# Side-chain replacements in a nanobody designed against an ArsC family regulator

The target was an ArsC family transcriptional regulator from Bacteroidota.

Target sequence: MIVYGIKSCDTVKKSTEWLKGHKLQFEFHDYKSKGISKEKLREWTSQVSWEVLVNKKGTTWRNLDESVKNKIVDVESAVELMKEHTSLIKRPVIEDNGQIIVVGFNEKEYAEKLS

Starting nanobody, numbered sequentially along the chain: QVQLVESGGGLVQAGDSLRLSCAASGRTDSAARQGWFRQALGKEREFVAVIMGVKGKTYYTDSVKGRFTISRDNAKNTVYLQMNSLKPEDTAVYYCARKEFFSEVPYYEEGGYDYWGQGTQVTVSS

Predicted starting complex, target first:
């Protein structure tokens, strides 16, 4: 099981603390230190809508030029954007054997999907 | 989109065993909520069993506990319902159901599922 995110993010901390509290084993993939491949992003967008994966609620999104925002209309444009700006990828993403299990943190969802 | 195809229904005698299969096609989430419901003639469709999460937690309606076992084979995208010690009151159309993502609606309610099979008839004679 792999947790993708940014270690300093409060939502990621809530997620990893929940996993540890339930004695679930995981590896952590830090977007900031390791980036992410376009191949992995395409694997994810074949499982969930790219709109589910793009974080539009942070300062990175707000600071993008409007012309760049307007070009994000499909899977490939979203993959390019997330590759260039990993802070625009929602976090955490929990993957098990190549399958997205959860995106973000919701305690009821975690209890159903992971425990 | 996900498609569900049930098989394995039929006519059996009380005390017999039967195994239902539910094959899923299309993109599937291996941790999805996957369940069985049944509808007897003249009755509401009722919850029977569910398997969910990466650990494959299972829950059953009280009337089938100890007799029915839900299981899955993720490699085949197939869910099974092993029904042992069948009784005439188990006679119903059995439906498999699946929720691909998360739902706040409980697993024992029909609204907790997005995809449904066509149903397979199970008839248990005395």
């Amino acid at each position: 099981m792999i947790v993708y995110g940014i270690k300093s993010c409060d939502t990621v901390k809530k997620s990893t603390e929940w996993l540890k509290g339930h004695k679930l084993q995981f590896e952590f993939h830090d977007y900031k230190s390791k980036g992410i491949s376009k191949e992995k992003l395409r694997e994810w967008t074949s499982q969930v809508s790219w709109e589910v994966l793009v974080n539009k609620k942070g300062t990175t999104w707000r600071n993008l030029d409007e012309s760049v925002k307007n070009k994000i209309v499909d899977v490939e444009s979203a993959v390019e954007l997330m590759k260039e700006h990993t802070s625009l990828i929602k976090r955490p993403v929990i993957e098990d054997n190549g399958q997205i299990i959860v995106v973000g943190f919701n305690e009821k969802e975690y209890a159903e999907k992971l425990s | 989109q996900v498609q569900l195809v049930e098989s394995g229904g039929g006519l059996v005698q009380a005390g017999d065993s039967l195994r239902l299969s539910c094959a899923a096609s299309g993109r599937t989430d291996s941790a999805a909520r996957q369940g069985w419901f049944r509808q007897a003639l003249g009755k509401e469709r009722e919850f029977v069993a569910v398997i969910m999460g990466v650990k494959g937690k299972t829950y059953y309606t009280d009337s089938v506990k100890g007799r029915f076992t839900i299981s899955r084979d993720n490699a085949k995208n197939t869910v099974y319902l092993q029904m042992n010690s069948l009784k005439p009151e188990d006679t119903a159309v059995y439906y498999c159901a699946r929720k691909e993502f998360f739902s706040e609606v409980p697993y024992y309610e029909e609204g907790g599922y997005d995809y449904w099979g066509q149903g397979t008839q199970v008839t248990v004679s005395s």

All structures and outcomes described here were predicted computationally, and none was tested by experiment.

## 1. R27I and K55D

With R27I in CDR1 and K55D in CDR2, predicted affinity fell sharply relative to the starting nanobody, which served as the template. Binder Arg27 had hydrogen-bonded to the backbone of target Ser46 and Gln47, while Lys55 had rested against the target's terminal Ser115. Isoleucine cannot make those side-chain bonds, and aspartate may have been repelled by the terminal carboxylate. No reliable complex was obtained, so the cause remained uncertain.

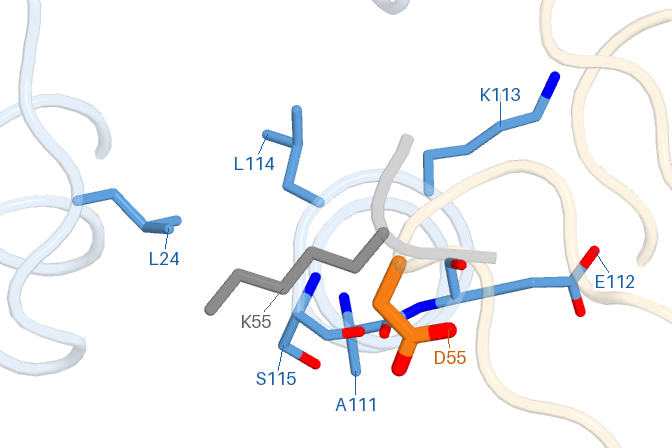
K55D, overlaid on the template's pose near target Leu24 and Ala111 to Ser115, with the old side chain gray, the new one orange and target residues blue. In every panel, a dashed line is a polar contact in that particular model; the text goes by what most predictions agree on, which may be fewer bonds.

## 2. R27T and M52P

The calculation strongly disfavored R27T with M52P and could not place the binder reliably. Threonine shortened the side chain that had reached target Gln47, and proline replaced a CDR2 methionine that had lain against target Glu112. Proline also restricts the backbone and may have distorted the loop, although the two effects were not separated.

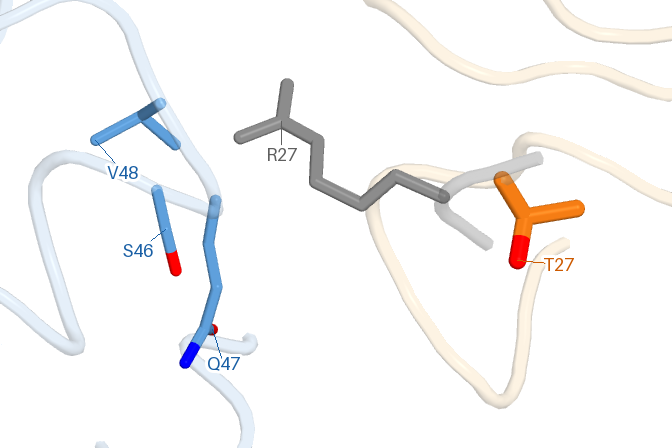
R27T, overlaid on the template's pose near target Ser46, Gln47 and Val48.

## 3. A31I and V54M

Predicted affinity fell with A31I and V54M. Binder Ile31 kept alanine's contact with target Ile101 and also reached Lys113, but the salt bridge from binder Asp29 to that lysine disappeared. Met54 retained valine's backbone hydrogen bond to target Lys113 and its contact with Ile101, while exchanging Leu114 for Asp96. The larger side chains may have crowded this hydrophobic patch.

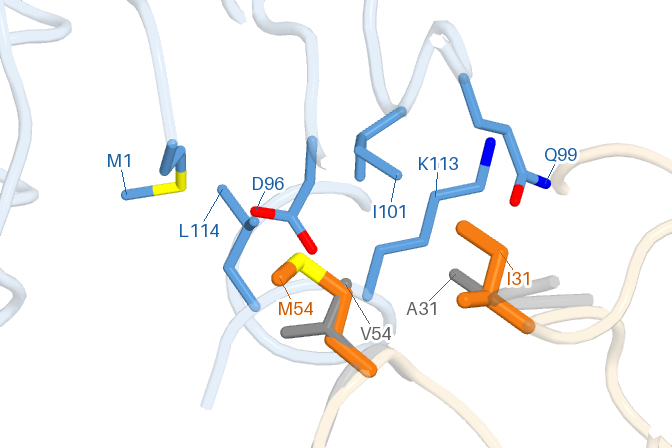
V54M and A31I among target Asp96, Ile101, Lys113 and Leu114.

## 4. A31V and K57R

The design carrying A31V and K57R was disfavored by the calculation. Binder Val31 touched target Ile101, as alanine had. Arg57 preserved lysine's hydrogen bonds to the backbone of target Ala111 and Ser115 and added one to that of Glu112. The contacts did not explain the decline.

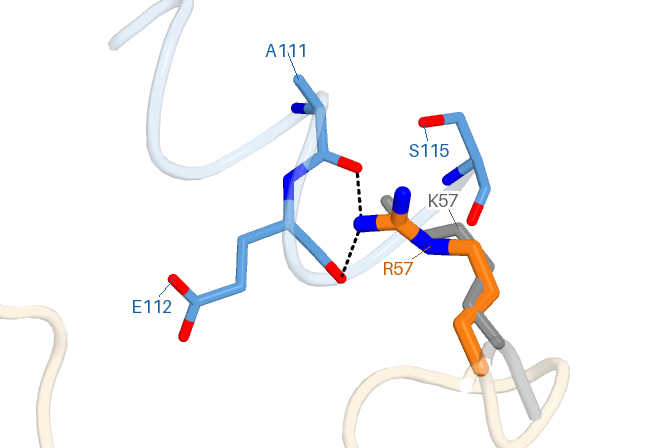
K57R beside target Ala111, Glu112 and Ser115.

## 5. A31S and F101L

A31S together with F101L in CDR3 left predicted affinity essentially unchanged, and the template was kept. Binder Ser31, close to alanine in size, still met target Ile101. Binder Phe101 had only grazed target Gln47, Val48 and Lys113, so leucine's lack of a lasting contact probably cost little.

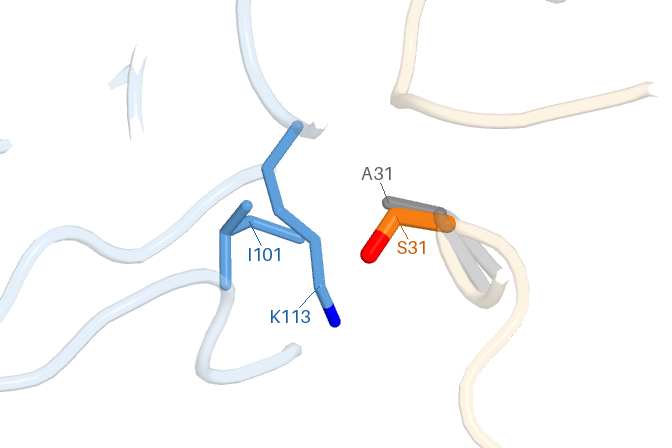
A31S beside target Ile101 and Lys113.

## 6. D29S and S30D

Combining D29S with S30D made no appreciable difference to predicted affinity, and neither was retained. Binder Ser29 gave up the salt bridge to target Lys113 and only brushed Gln99. Asp30, however, lay against Gln99 and hydrogen-bonded to it through the backbone, where serine had made marginal contact. Binder Glu100 also gained a backbone hydrogen bond to Lys113. These gains may have offset the lost charge pair.

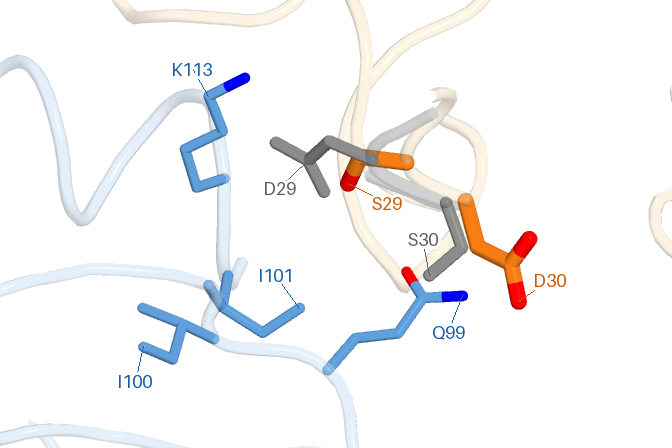
S30D and D29S near target Gln99, Ile100, Ile101 and Lys113.

## 7. A32W and V54L

A32W and V54L produced a steep fall in predicted affinity, with no dependable binding geometry. Binder Ala32 had sat at the edge of target Lys113, and Val54 had fitted against Ile101 and Leu114. Tryptophan may have been too bulky, or leucine's different branching may have disturbed the fit.

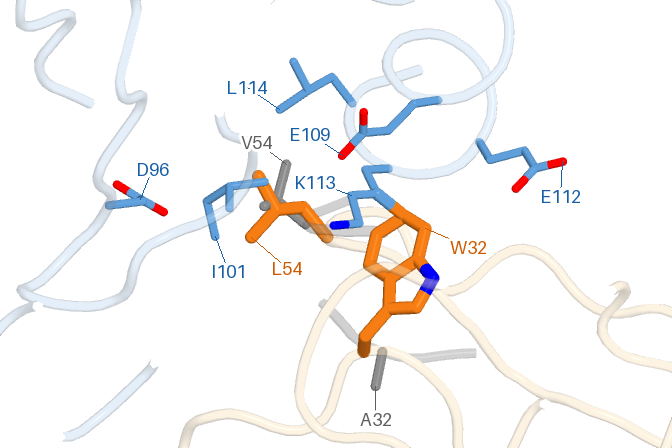
V54L and A32W near target Ile101, Glu112, Lys113 and Leu114.

## 8. K57R and F101W

The calculation neither favored nor disfavored K57R with F101W, so the template stood. Binder Arg57 still rested on target Ser115 and bonded to its backbone, but lacked lysine's bond to Ala111. Trp101 made firmer contact with target Val48 than phenylalanine had, without a net benefit. That K57R was tolerated here suggested A31V as the likelier liability in design 4.

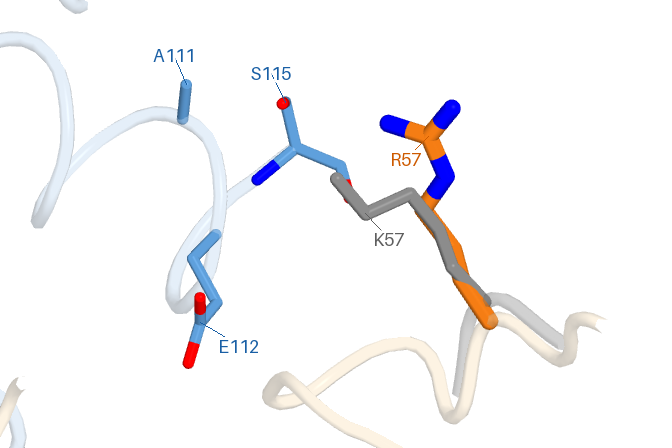
K57R near target Ala111, Glu112 and Ser115.

## 9. V54L and F102N

Predicted affinity dropped markedly with V54L and F102N. Binder Leu54, like methionine earlier, touched target Asp96 and Ile101 but lost Leu114. Phe102 in CDR3 had covered the helical target residues Lys108, Glu109 and Glu112, whose aliphatic stems can support an aromatic ring. The small, polar Asn102 only skimmed Glu109. A new contact between binder Ala31 and target Lys113 evidently did not compensate.

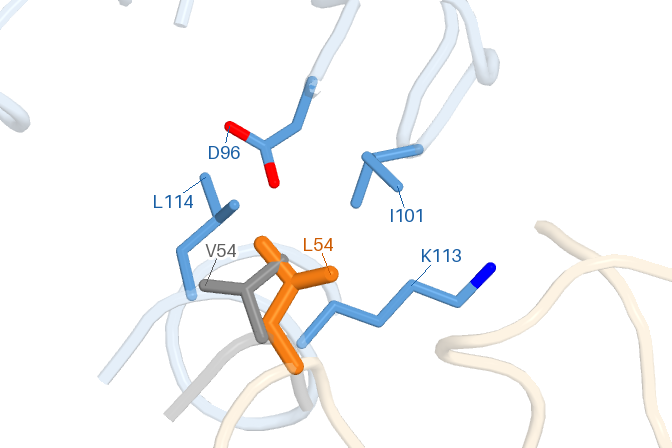
V54L among target Asp96, Ile101, Lys113 and Leu114.

## 10. S30Y and V54I

With S30Y and V54I, predicted affinity rose, and this design became the template. Whereas binder Ser30 had scarcely reached target Gln99, Tyr30 lay across Gln99 and Ile101 and hydrogen-bonded to Asp96. A ring tipped with a hydroxyl suits such a mix of nonpolar surface and carboxylate. Ile54, β-branched like valine, kept the contacts with target Ile101 and Leu114 and the backbone bond to Lys113. The new contacts pointed to tyrosine, but neither replacement was tested alone.

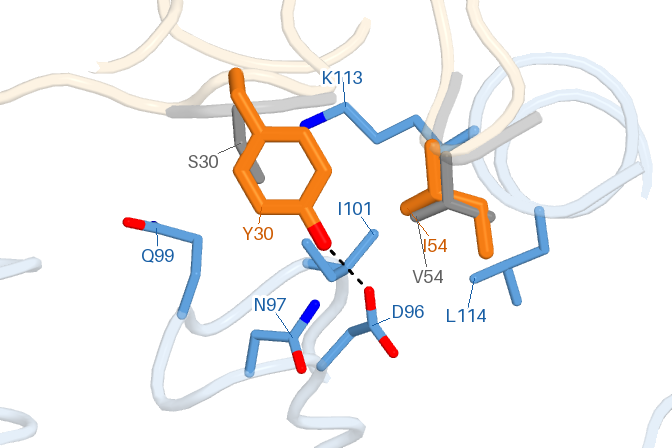
V54I and S30Y near target Asp96, Gln99, Ile101, Lys113 and Leu114.

## 11. D29L and K57Y

D29L with K57Y was heavily disfavored against the new template, and the modelled complex was unreliable. Leucine removed the binder charge that had paired with target Lys113. Tyrosine substituted a neutral ring for the flexible lysine that had bonded to the target's C-terminal backbone. Since design 6 had tolerated losing Asp29, the missing salt bridge was probably not the whole explanation.

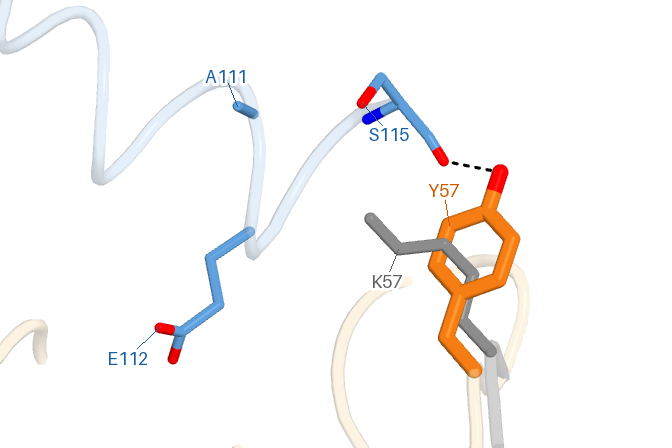
K57Y near target Ala111, Glu112 and Ser115.

## 12. I54V and F102H

The reversion I54V, combined with F102H, lowered predicted affinity. Binder Val54 touched the same target residues as isoleucine, though with less nonpolar surface. His102 stayed against target Lys108 and Glu109 but no longer reached Glu112. Its smaller, more polar ring may have covered the helix less well, and the reversion may also have contributed.

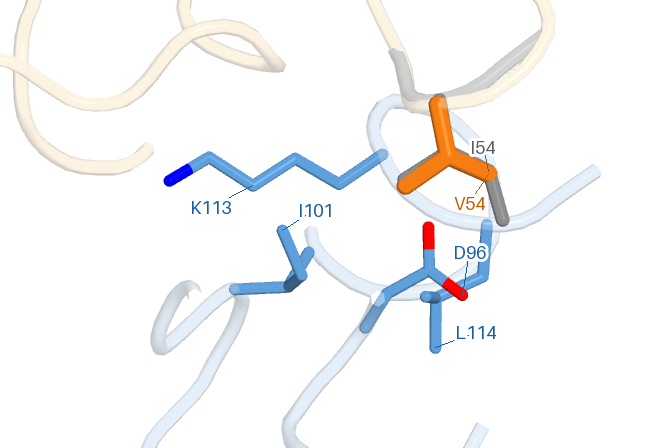
I54V among target Asp96, Ile101, Lys113 and Leu114.

## 13. D29E and F102L

Predicted affinity fell steeply with D29E and F102L, and no credible pose emerged. Glutamate kept the binder charge that had faced target Lys113 but lengthened its reach. Leucine kept the hydrophobicity of binder Phe102 but lacked its flat ring. Shape may therefore have mattered at either site, even with the general chemistry preserved.

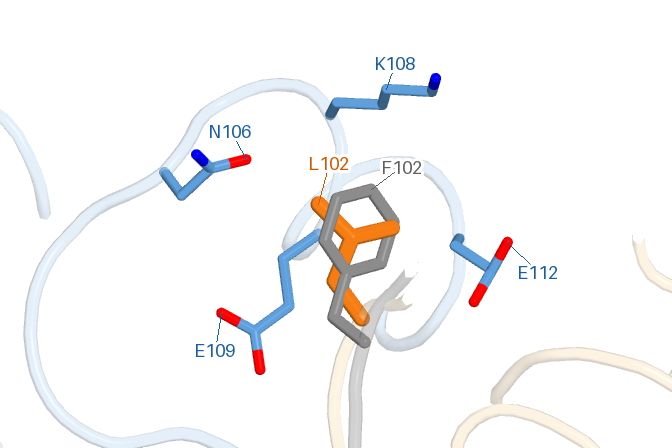
F102L near target Asn106, Lys108, Glu109 and Glu112.

## 14. R27S and F101G

The calculation favored R27S with F101G, and both were carried into the template. In the previous template, binder Arg27 had contacted target Gln47 and bonded to its backbone, and Phe101 had rested on Val48. Both contacts vanished, and Ser27 found no stable partner. Instead, Gly101 formed a backbone hydrogen bond to target Lys113, and binder Tyr30 added a bond to the backbone of Asp96. Removing the large side chains may have let the loops settle closer, although their contributions were not separated.

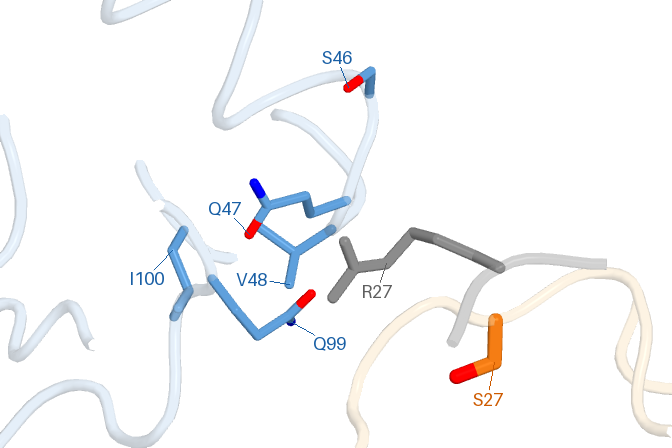
R27S near target Ser46, Gln47, Val48 and Gln99.

## 15. G53N and E104D

G53N and E104D brought a fall in predicted affinity. Binder Gly53 had made only glancing contact, whereas Asn53 bonded to the backbone of target Glu112 and Lys113 and pressed against Lys113 and Leu114. However, binder Lys55 and Lys57 both lost contact with target Ser115, and Lys57 lost its bond to Ala111. Asp104 preserved glutamate's salt bridge to target Lys108. The added side chain at position 53 may have displaced the rest of CDR2.

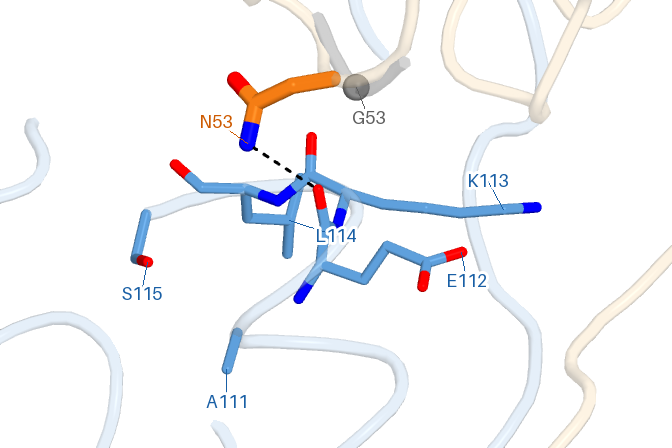
G53N beside target Ala111, Glu112, Lys113, Leu114 and Ser115.

## 16. R33S and I54R

R33S with I54R was strongly disfavored, and the binder could not be positioned with confidence. Serine removed the binder's salt bridge to target Glu112, while arginine put a charge where Ile54 had met the nonpolar target residues Ile101 and Leu114. Either could plausibly have disrupted the interface.

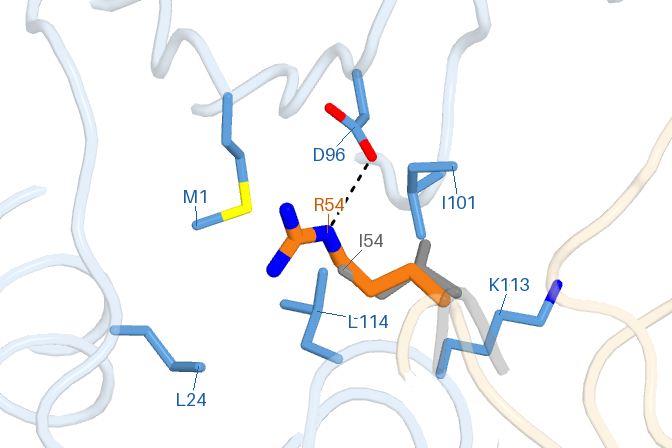
I54R near target Asp96, Ile101, Lys113 and Leu114.

## 17. K57R and E104P

Predicted affinity held steady with K57R and E104P, and the template was unchanged. Binder Arg57 kept lysine's contacts with target Ala111 and Ser115 and added a hydrogen bond to the Ser115 backbone. Pro104 lost the salt bridge to target Lys108 and made no persistent contact. That bridge appeared dispensable, unless the arginine compensated for it.

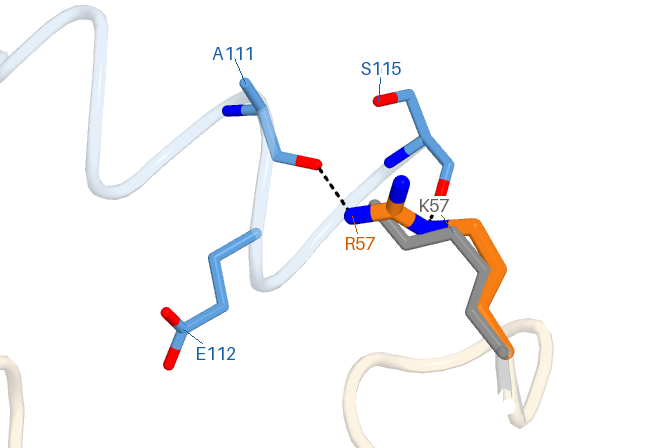
K57R next to target Ala111, Glu112 and Ser115.

## 18. Y30M and E104L

Y30M and E104L caused a large fall in predicted affinity. Binder Met30 still touched target Gln99 but lost tyrosine's bonds to Asp96 and its contact with Ile101. Leu104 only brushed target Lys108, and binder Thr28 gained a backbone hydrogen bond to Gln99. Because design 17 had tolerated losing the Lys108 salt bridge, removal of the tyrosine was the likelier cause.

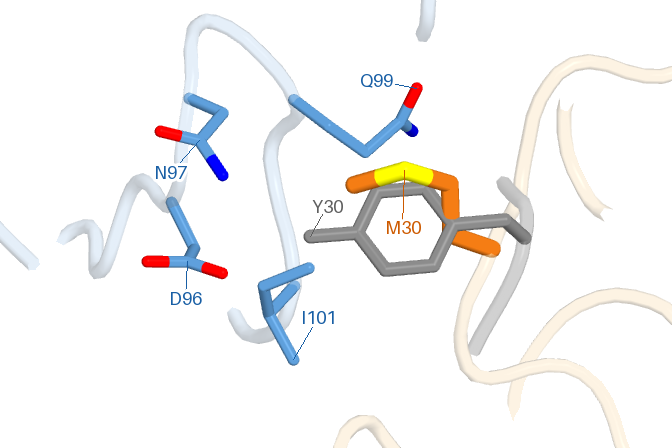
Y30M near target Asp96, Asn97, Gln99 and Ile101.

## The final design and what the predictions favored

Design 14 was the best overall, carrying R27S, S30Y, V54I and F101G. Its interface was modelled with confidence, and its predicted affinity was far above that of the starting nanobody.

Final sequence: QVQLVESGGGLVQAGDSLRLSCAASGSTDYAARQGWFRQALGKEREFVAVIMGIKGKTYYTDSVKGRFTISRDNAKNTVYLQMNSLKPEDTAVYYCARKEGFSEVPYYEEGGYDYWGQGTQVTVSS

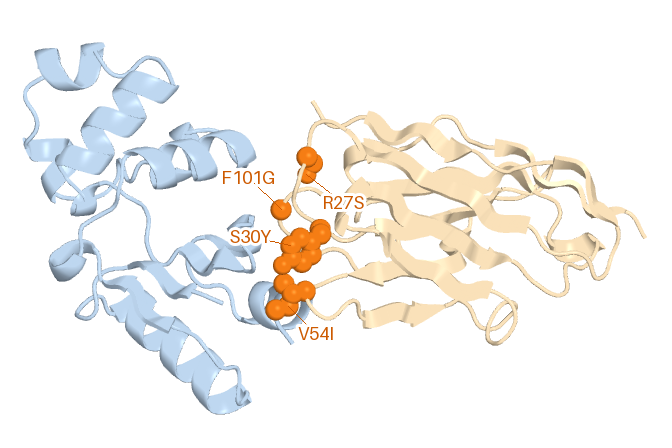
The final complex, with the target pale blue, the binder pale orange and the side chains that differ from the start as orange spheres.

The predictions favored a binder that covered the target's strand residues Asp96, Gln99 and Ile101 together with its C-terminal helix. Tyrosine suited binder position 30, offering a ring for Gln99 and Ile101 and a hydroxyl for Asp96. Position 54 suited a β-branched hydrophobic residue against Ile101 and Leu114, and position 102 suited phenylalanine across Lys108, Glu109 and Glu112.

Around this core, the favored designs paired binder Asp29 and Arg33 with target Lys113 and Glu112, and kept Met52 against Glu112 and Lys55 against Ser115. Lysine or arginine served at position 57, while the Glu104 salt bridge seemed optional. Small residues suited positions 31, 32 and 53, and serine at 27 with glycine at 101 was favored as a pair.

The calculation disfavored designs with added bulk at binder positions 31, 32 or 53, proline at 52, leucine, methionine or arginine at 54, or loss of Tyr30 or Phe102. Because every design changed a pair of residues, these preferences for individual positions remained inferences.